# An antibody Fv against a bacterial death domain-containing protein

The target is a death domain-containing protein from Paraburkholderia phenazinium, possibly a single domain of it. Its site combines helical surface with an adjoining loop. Every structure and outcome described here is computed, not measured.

Target sequence: MISRLSERENALEHINAICLRLFDIWCQRRSTTALTYLLHCWPLMDSRPATVRRLHKTLSELRRTHLETIDAETEQALFELADWTDEILQDAPLPDRSLPMANRELVHAISG

Starting Fv: VH: EVQLVESGGGLVQPGGSLRLSCAASGFTYDVYFMHWVRQAPGKGLEWVGLILLLKGGAIYDPKFQDRATISADNSKNTAYLQMNSLRAEDTAVYYCARSVNGLFGYWGQGTLVTVSS VL: DIQMTQSPSSLSASVGDRVTITCRASRDILDYLNWYQQKPGKAPKVLIYYTDELAEGVPSRFSGSGSGTDYTLTISSLQPEDFATYYCLQLDDLQWTFGQGTKVEIK

The predicted pose of the binder on its target:
């Protein structure tokens, strides 16, 4: 109980940092396919398990279907991302509805 | 309440240039994609490009890459579209739209640009 | 470039009718397709994203379906407020492409 909120916030901060790193890399490489997949699922509209699961699923599909966009650096980032999404998904029940909150958390993560 | 307001439209001559603004309000701590979409009179919608508002990083449809620049002033929560070398076919209503998770949830009212002699 | 072809370009219908609008992509777009409604003088409004997910606050008479290259928007029982132009949008590349639109008019 005491640290569960801070663990979730920590995981979301890492997810957003990794996605920003991927965005920068793929912009510099002009990897329009990879950017398309990222924009489908990020920034998060909220922190619900379903939203986080969509991020994981979408980027796993990119890795599986568009290997030409993936090198060692981006593959490592995608594995780290999967680990952090698993951290959130282990501990949360599936909600019936969404609550919008993702942009506020991302701003705090990147403004630091 | 989230609002997007475009401005800077008007009459310009062919070969001229234009700077449009999209002022966002109702967001306090925002990182999101701001898009520019245009609609020529009687025609459909056409995507121009996007920017990640707080951190920058713009992406363009290739047909605009060489004459359009999307930028932002985070202190004013405002995105900009600069277009140069305007032609008659650039006549359109220009919208800005906010997206998260592939969803355009908020759109501005649009600003009309007319390119004519 | 992905080409999006909407059909029909216009249709006339009565309140209560079932309306079907289709979009065809020039290649598989992997279900990355949204539907928008635009009324005259207004900006577009999202109805459906990712082929069949209903956006928040959109009435359940709207539904989407499809896969691969063929996608459909259905209005099960047309209401007076549904007379508008409808656009599909493909999101499977960064050259995001709208269909040409389908104008739904009162008969």
């Amino acid at each position: 109980m005491i640290s569960r909120l801070s663990e979730r916030e920590n995981a979301l901060e890492h997810i957003n940092a990794i996605c920003l790193r991927l965005f920068d890399i793929w912009c510099q490489r002009r990897s329009t396919t990879a950017l398309t997949y990222l924009l489908h699922c990020w920034p998060l509209m909220d922190s619900r398990p379903a939203t986080v699961r969509r991020l994981h699923k979408t980027l796993s599909e990119l890795r599986r279907t568009h290997l030409e966009t993936i090198d060692a650096e981006t593959e490592q980032a995608l594995f780290e991302l999967a680990d952090w999404t698993d951290e959130i998904l282990q501990d949360a029940p599936l909600p019936d509805r969404s609550l919008p909150m993702a942009n506020r958390e991302l701003v705090h993560a990147i403004s630091g | 309440e989230v609002q997007l307001v475009e401005s800077g439209g008007g009459l310009v001559q062919p070969g001229g240039s234009l700077r449009l603004s999209c002022a966002a309000s109702g967001f306090t701590y925002d990182v999101y994609f701001m898009h520019w979409v245009r609609q020529a009179p009687g025609k459909g919608l056409e995507w121009v490009g996007l920017i990640l508002l707080l951190k920058g990083g713009a992406i363009y449809d290739p047909k605009f890459q060489d004459r359009a620049t999307i930028s932002a002033d985070n202190s004013k929560n405002t995105a900009y579209l600069q277009m140069n070398s305007l032609r008659a076919e650039d006549t359109a209503v220009y919208y800005c739209a906010r997206s998260v998770n592939g969803l355009f949830g908020y759109w501005g009212q649009g600003t009309l640009v007319t390119v004519s002699s | 470039d992905i080409q999006m072809t909407q059909s029909p370009s216009s249709l006339s219908a009565s309140v209560g009718d079932r309306v079907t609008i289709t979009c065809r992509a020039s290649r598989d777009i992997l279900d990355y397709l949204n539907w928008y409604q635009q009324k005259p003088g207004k900006a577009p409004k999202v109805l459906i994203y990712y082929t069949d997910e209903l956006a928040e606050g959109v009435p359940s008479r709207f539904s989407g379906s499809g896969s691969g290259t063929d996608y459909t928007l259905t209005i099960s029982s047309l209401q007076p407020e549904d007379f508008a132009t409808y656009y599909c949008l493909q999101l499977d590349d960064l050259q995001w492409t709208f269909g040409q639109g389908t104008k739904v008019e009162i008969k």

Binder residues are marked HC (heavy chain) or LC (light chain), and unmarked residues belong to the target. Numbering is sequential along each chain and follows no antibody scheme.

The helices present F23, T32, L35, T36, L39, H40 and C41, and the loop adds W42, P43 and M45. Initially the heavy chain covers F23, L39 and the loop, while the light chain meets the stretch from T32 to H40. Each trial is compared with the reference, the best design so far.

## 1. HC D30N

HC D30, in CDR-H1, only grazes V107. Predicted binding is unchanged when its acid becomes an amide. The asparagine finds no lasting partner, so charge probably matters little at this peripheral position.

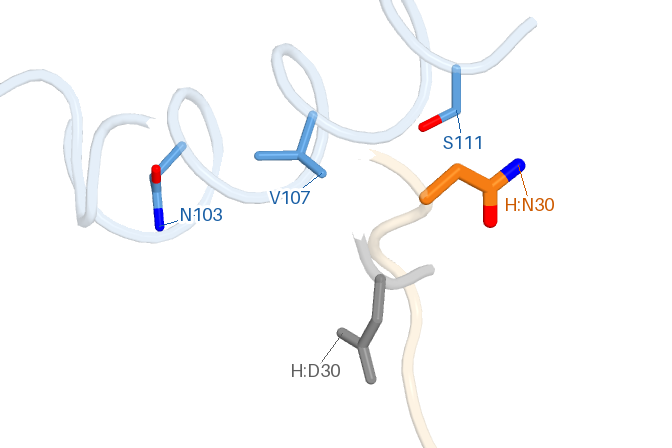
HC D30N near N103, V107 and S111, with the old side chain gray, the new one orange and target residues blue. The close-ups each come from a single predicted structure, whose polar contacts are dashed; the text follows the consensus of the predictions, so the two can differ.

## 2. HC Y29H + HC F33K

Both positions lie in CDR-H1. HC Y29 brushes V107 and H108, whereas HC F33 rests against F23, L39, W42 and P43. The pair is predicted to impair binding severely, and no reliable complex emerges. Placing a charged lysine among four nonpolar residues is the likelier cause, although the mutations are not separated here.

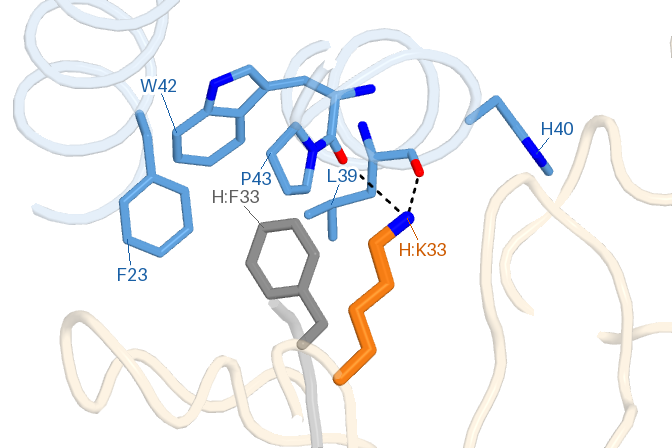
HC F33K with F23, L39, H40, W42 and P43.

## 3. HC Y29V

This mutation alone replaces the tyrosine that skims V107 and H108. Predicted affinity stays about level. The pose shifts and valine makes no persistent contact. The ring seems dispensable, which strengthens the suspicion against HC F33K in trial 2.

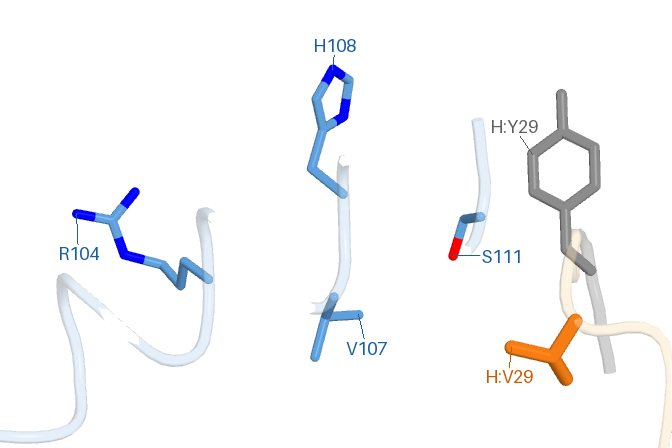
HC Y29V with R104, V107, H108 and S111.

## 4. HC K55S

HC K55, in CDR-H2, makes only glancing contact with L20. Serine is predicted to improve binding greatly, and this design becomes the reference. The pose adjusts, and HC S55 forms a hydrogen bond to D24. A short hydroxyl side chain plausibly reaches this carboxylate with little loss of freedom, whereas the long, flexible lysine makes no salt bridge despite its complementary charge.

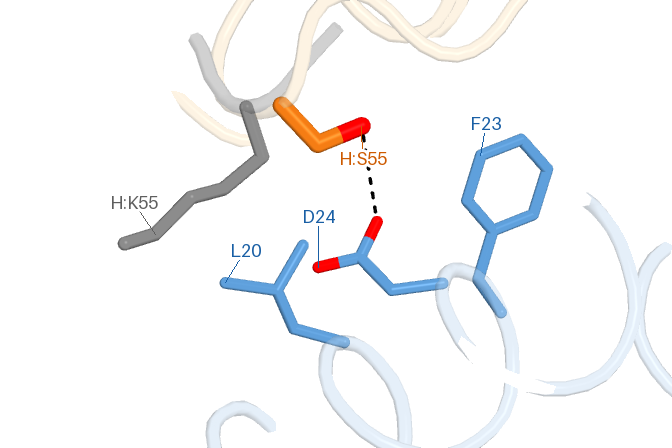
HC K55S with L20, F23 and D24, the old binder overlaid on the new pose.

## 5. HC V100I + LC D93H

HC V100, in CDR-H3, lies against P43 and M45, and LC D93, in CDR-L3, just reaches T36. Predicted binding is essentially unchanged. Both replacements keep the same partners. In a shifted pose, LC L94 gains a backbone hydrogen bond to T36, while HC N101 loses its backbone bond to P43 and LC Y50 leaves R54. These changes may roughly cancel.

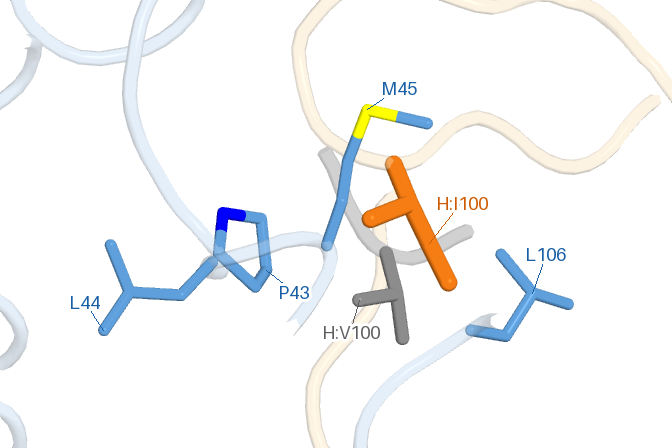
HC V100I with P43, L44, M45 and L106.

## 6. LC E53W + LC D92Y

LC E53, in CDR-L2, has no regular partner, and LC D92, in CDR-L3, lightly touches T36 and H40. With both acids made aromatic, predicted affinity is lower. The tryptophan settles against N103, R104 and V107, and the tyrosine makes a backbone hydrogen bond to H40, but LC Y50 loses R54. The added contacts evidently fail to compensate, and which mutation costs more is unresolved.

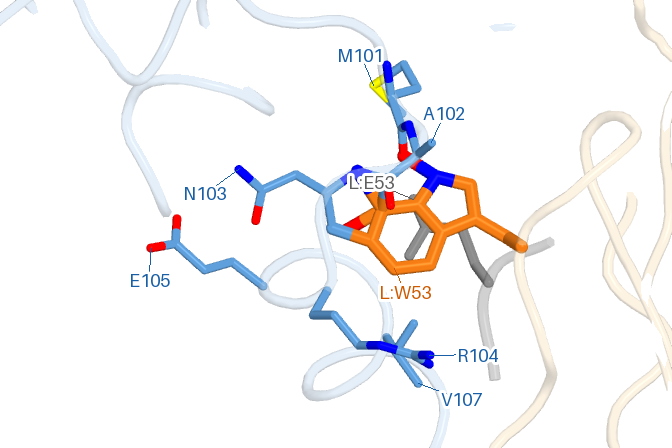
LC E53W with N103, R104, V107 and neighboring target residues.

## 7. HC V100L + LC Y32E

HC V100 contacts P43 and M45, while LC Y32, in CDR-L1, both lies against H40 and hydrogen-bonds to it. The combination is expected to hurt badly, leaving no credible pose. Leucine is the more conservative change, so suspicion falls on putting a carboxylate where the ring covers H40, but neither is tested alone.

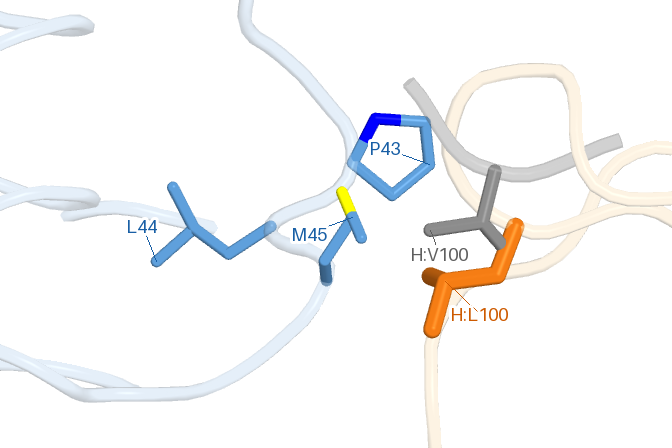
HC V100L with P43, L44 and M45.

## 8. HC G57K + LC Y50F + LC L94D

HC G57, in CDR-H2, grazes F23 and C27. LC Y50, in CDR-L2, leans on R54, and LC L94, in CDR-L3, sits against T32 and L35. Predicted binding is sharply reduced.

The lysine packs against F23 and C27 and forms a salt bridge with D24, and the phenylalanine retains R54, but the aspartate only skims T32 and T36. As the pose moves, HC S55 loses D24, HC L52 loses L20, and LC Y32 switches its hydrogen bond from H40 to T58. Lost nonpolar packing and competition for D24 may both outweigh the new salt bridge.

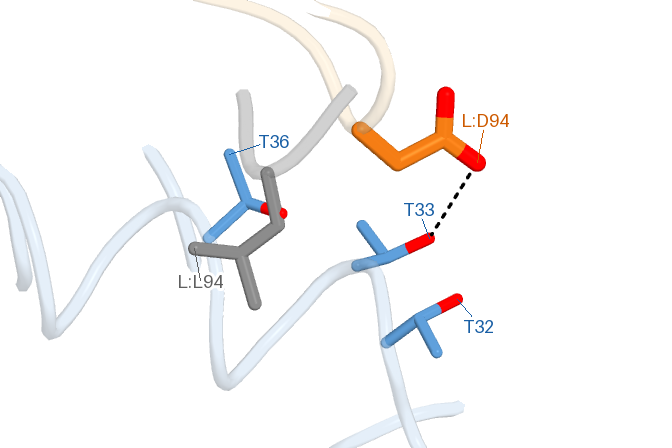
LC L94D with T32, T33 and T36, the old binder overlaid on the new pose.

## 9. HC L52K

HC L52, in CDR-H2, nestles against L20, F23 and W42. Lysine is predicted to impair binding heavily, and the complex cannot be modelled with confidence. This single mutation suggests that the hydrophobic patch is a poor home for a charge, which would have to shed water to enter.

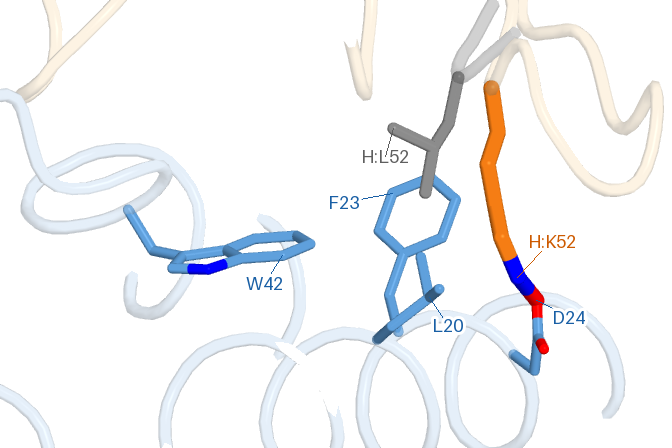
HC L52K with L20, F23, D24 and W42.

## 10. HC N101Q

HC N101, in CDR-H3, touches C41 and M45, hydrogen-bonds to the C41 backbone, and pairs its own backbone with that of P43. Lengthening it by one methylene leaves predicted binding about the same. Glutamine keeps the C41 bond and adds contact with W42 but lacks the P43 bond. Either amide appears able to serve this stretch of backbone.

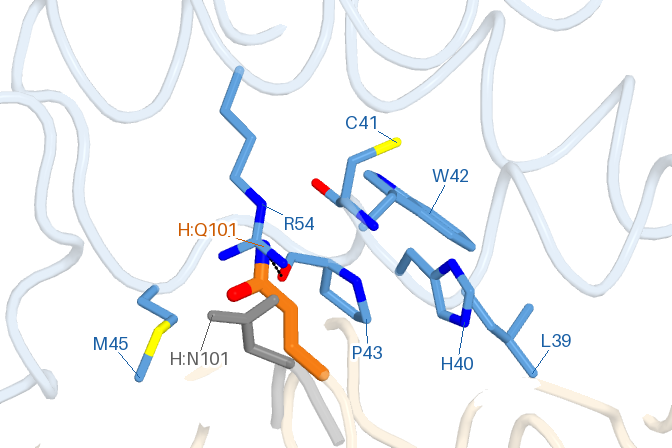
HC N101Q with C41, W42, P43 and M45, the old binder overlaid on the new pose.

## 11. LC Y32S + LC D93E

LC Y32 provides packing and a hydrogen bond to H40, and LC D93 is in marginal contact with T36. Predicted affinity hardly moves. Serine only brushes H40 and N103, and glutamate remains marginal. LC L94 gains a backbone hydrogen bond to T36 and LC W96 packs against it, while HC V100 loses P43. The tyrosine is therefore replaceable here, perhaps because the gains at T36 compensate.

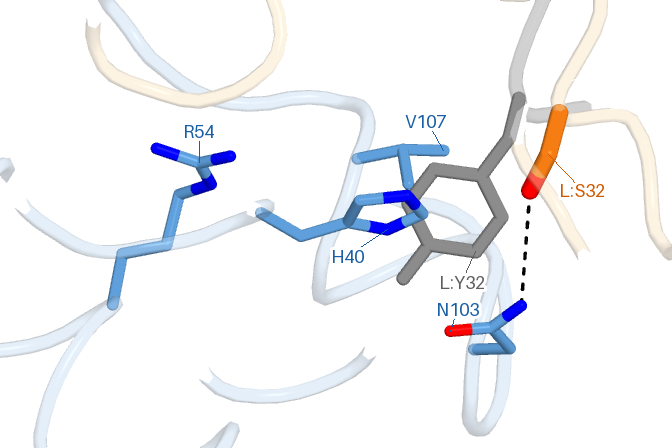
LC Y32S with H40, R54, N103 and V107.

## 12. HC V100Y + LC Y32H

The outgoing residues are again the valine on P43 and M45 and the tyrosine on H40. This time predicted affinity is much lower. In a displaced pose, HC Y100 packs and hydrogen-bonds at N103, while LC H32 touches M45 and bonds to D46. HC V31 loses P43, and HC N101 loses its packing on C41. The new partners probably come at the expense of the grip on the loop, though neither mutation can be blamed alone.

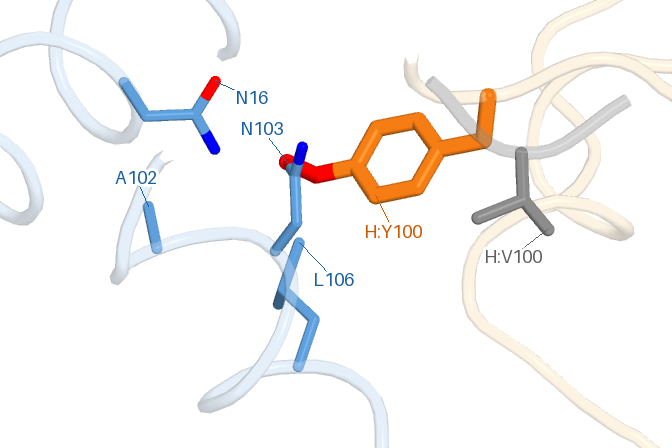
HC V100Y with N16, A102, N103 and L106, the old binder overlaid on the new pose.

## 13. HC L54E + HC V100Y + LC D31G

HC L54, in CDR-H2, contacts L20, HC V100 contacts P43 and M45, and LC D31, in CDR-L1, has no stable partner. Predicted binding is improved, and all three mutations enter the reference.

HC Y100 now lies on M45, while the glutamate and glycine make no consistent contact. LC L91 gains packing on H40 and LC L94 on T36, although LC Y32 loses its hydrogen bond to H40. Closer CDR-L3 packing may explain the gain, but no single mutation earns the credit. Tyrosine at HC 100 is evidently acceptable in this setting.

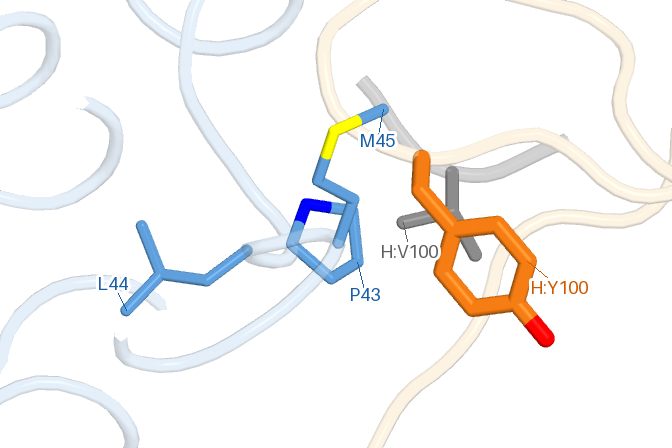
HC V100Y with P43, L44 and M45.

## 14. HC L52K + HC N101Q

In the current reference, HC L52 covers L20, F23 and W42, while HC N101 touches C41 and M45 and bonds to the backbone of P43 and M45. Together the mutations are expected to hurt.

A shifted pose forms, with lysine on F23 and W42 but off L20. Glutamine hydrogen-bonds to R54 and the backbone of C41 and P43. Despite some new packing elsewhere, HC V31 loses W42, HC F33 loses P43, and HC G102 loses its backbone bond to L39. Trials 9 and 10 point to the lysine as the likely liability.

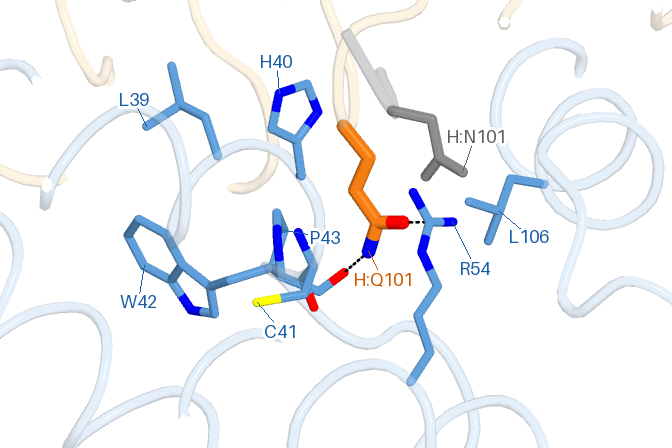
HC N101Q with H40, C41, W42, P43 and R54, the old binder overlaid on the new pose.

## 15. HC N101Q + HC F104I

HC N101 holds the C41–M45 segment as before, while HC F104, also in CDR-H3, has no sustained target contact. The pair is predicted to improve binding and is carried into the reference.

The pose shifts. Glutamine bonds to the backbone of both C41 and M45, keeps the main-chain bond with P43, and packs against C41 and L44. Isoleucine stays clear of the target. Since glutamine alone is neutral in trial 10, its better fit may depend on HC F104I reshaping CDR-H3, or on the mutations from trial 13.

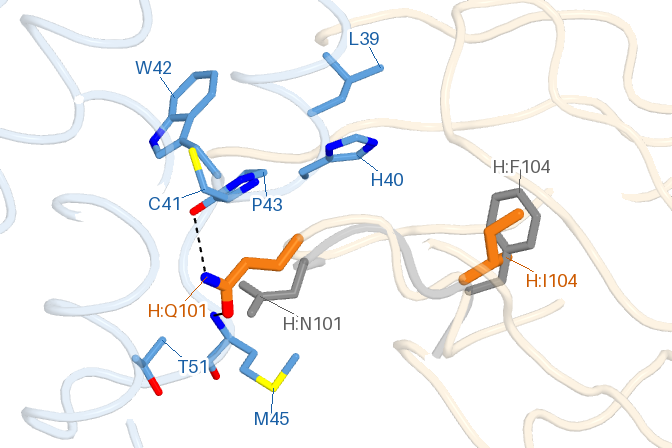
HC N101Q + HC F104I with C41, W42, P43 and M45, the old binder overlaid on the new pose.

## 16. HC L52P + HC L103V + LC Y32L

HC L52 occupies the patch of L20, F23 and W42, HC L103 in CDR-H3 grazes M45, and LC Y32 rests on H40. Predicted binding is greatly reduced, with no trustworthy pose. Proline could both remove packing and distort CDR-H2, but the other two mutations may contribute.

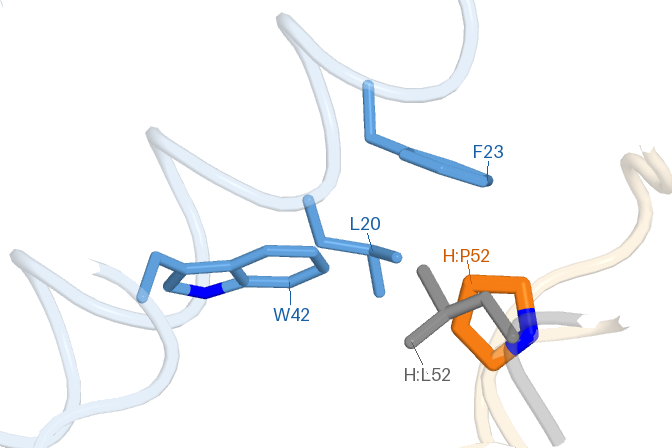
HC L52P with L20, F23 and W42.

## 17. HC V31D

HC V31, in CDR-H1, lies against W42 and P43. Predicted affinity is far lower with aspartate. The binder adopts a different pose, in which the new residue has no steady partner. A carboxylate probably cannot replace valine's nonpolar contact with these two rings.

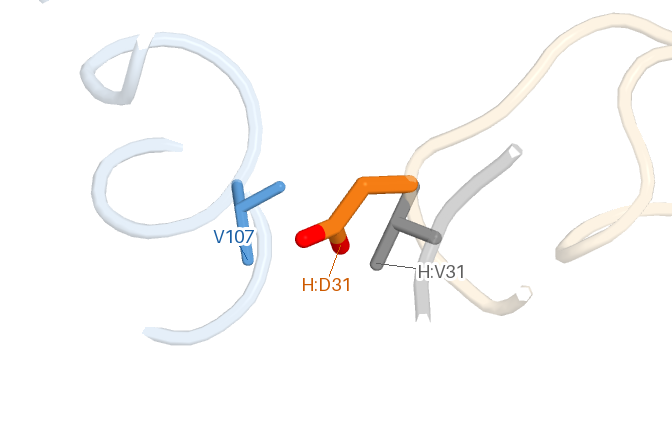
HC V31D with V107, the old binder overlaid on the new pose.

## What the target wants from a binder

The best design comes from trial 15 and carries HC L54E + HC K55S + HC V100Y + HC N101Q + HC F104I + LC D31G. Its interface is modelled with confidence, and its predicted binding is far better than at the start.

Final Fv: VH: EVQLVESGGGLVQPGGSLRLSCAASGFTYDVYFMHWVRQAPGKGLEWVGLILLESGGAIYDPKFQDRATISADNSKNTAYLQMNSLRAEDTAVYYCARSYQGLIGYWGQGTLVTVSS VL: DIQMTQSPSSLSASVGDRVTITCRASRDILGYLNWYQQKPGKAPKVLIYYTDELAEGVPSRFSGSGSGTDYTLTISSLQPEDFATYYCLQLDDLQWTFGQGTKVEIK

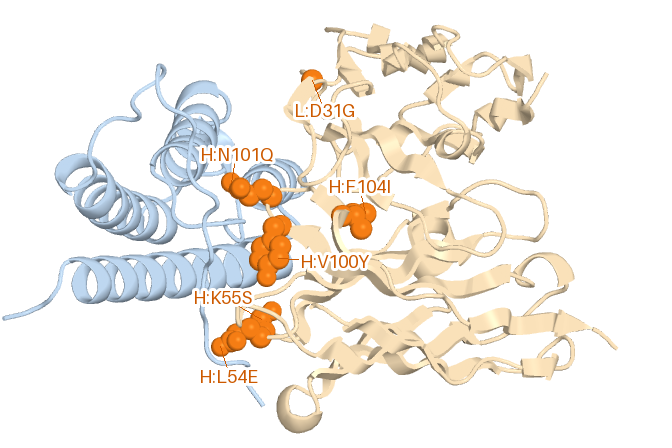
The final complex, with the target pale blue, the binder pale orange and side chains that differ from the start shown as orange spheres.

The predictions favor a nonpolar center, with HC V31, HC F33 and HC L52 covering L20, F23, L39, W42 and P43. LC L94 and LC W96 extend that packing over T32, L35, T36 and L39.

Around this center, they favor well-placed polar groups: a small hydroxyl at HC 55 for D24, and an amide at HC 101 for the backbone of C41 and M45. HC G102 and LC L91 add backbone hydrogen bonds at L39 and H40. The final model also pairs LC E53 with R54 in a salt bridge and places HC Y100 on P43 and M45, where valine and isoleucine also fit.

The predictions disfavor charge at HC 31 and HC 52, and probably at HC 33 and LC 94. Tyrosine is the safest choice at LC 32, although serine is tolerated in one combination. HC 29, HC 30 and LC 93 appear permissive. Above all, the models give little reward for new peripheral contacts or salt bridges that come with a looser hold on the hydrophobic patch and its neighboring loop.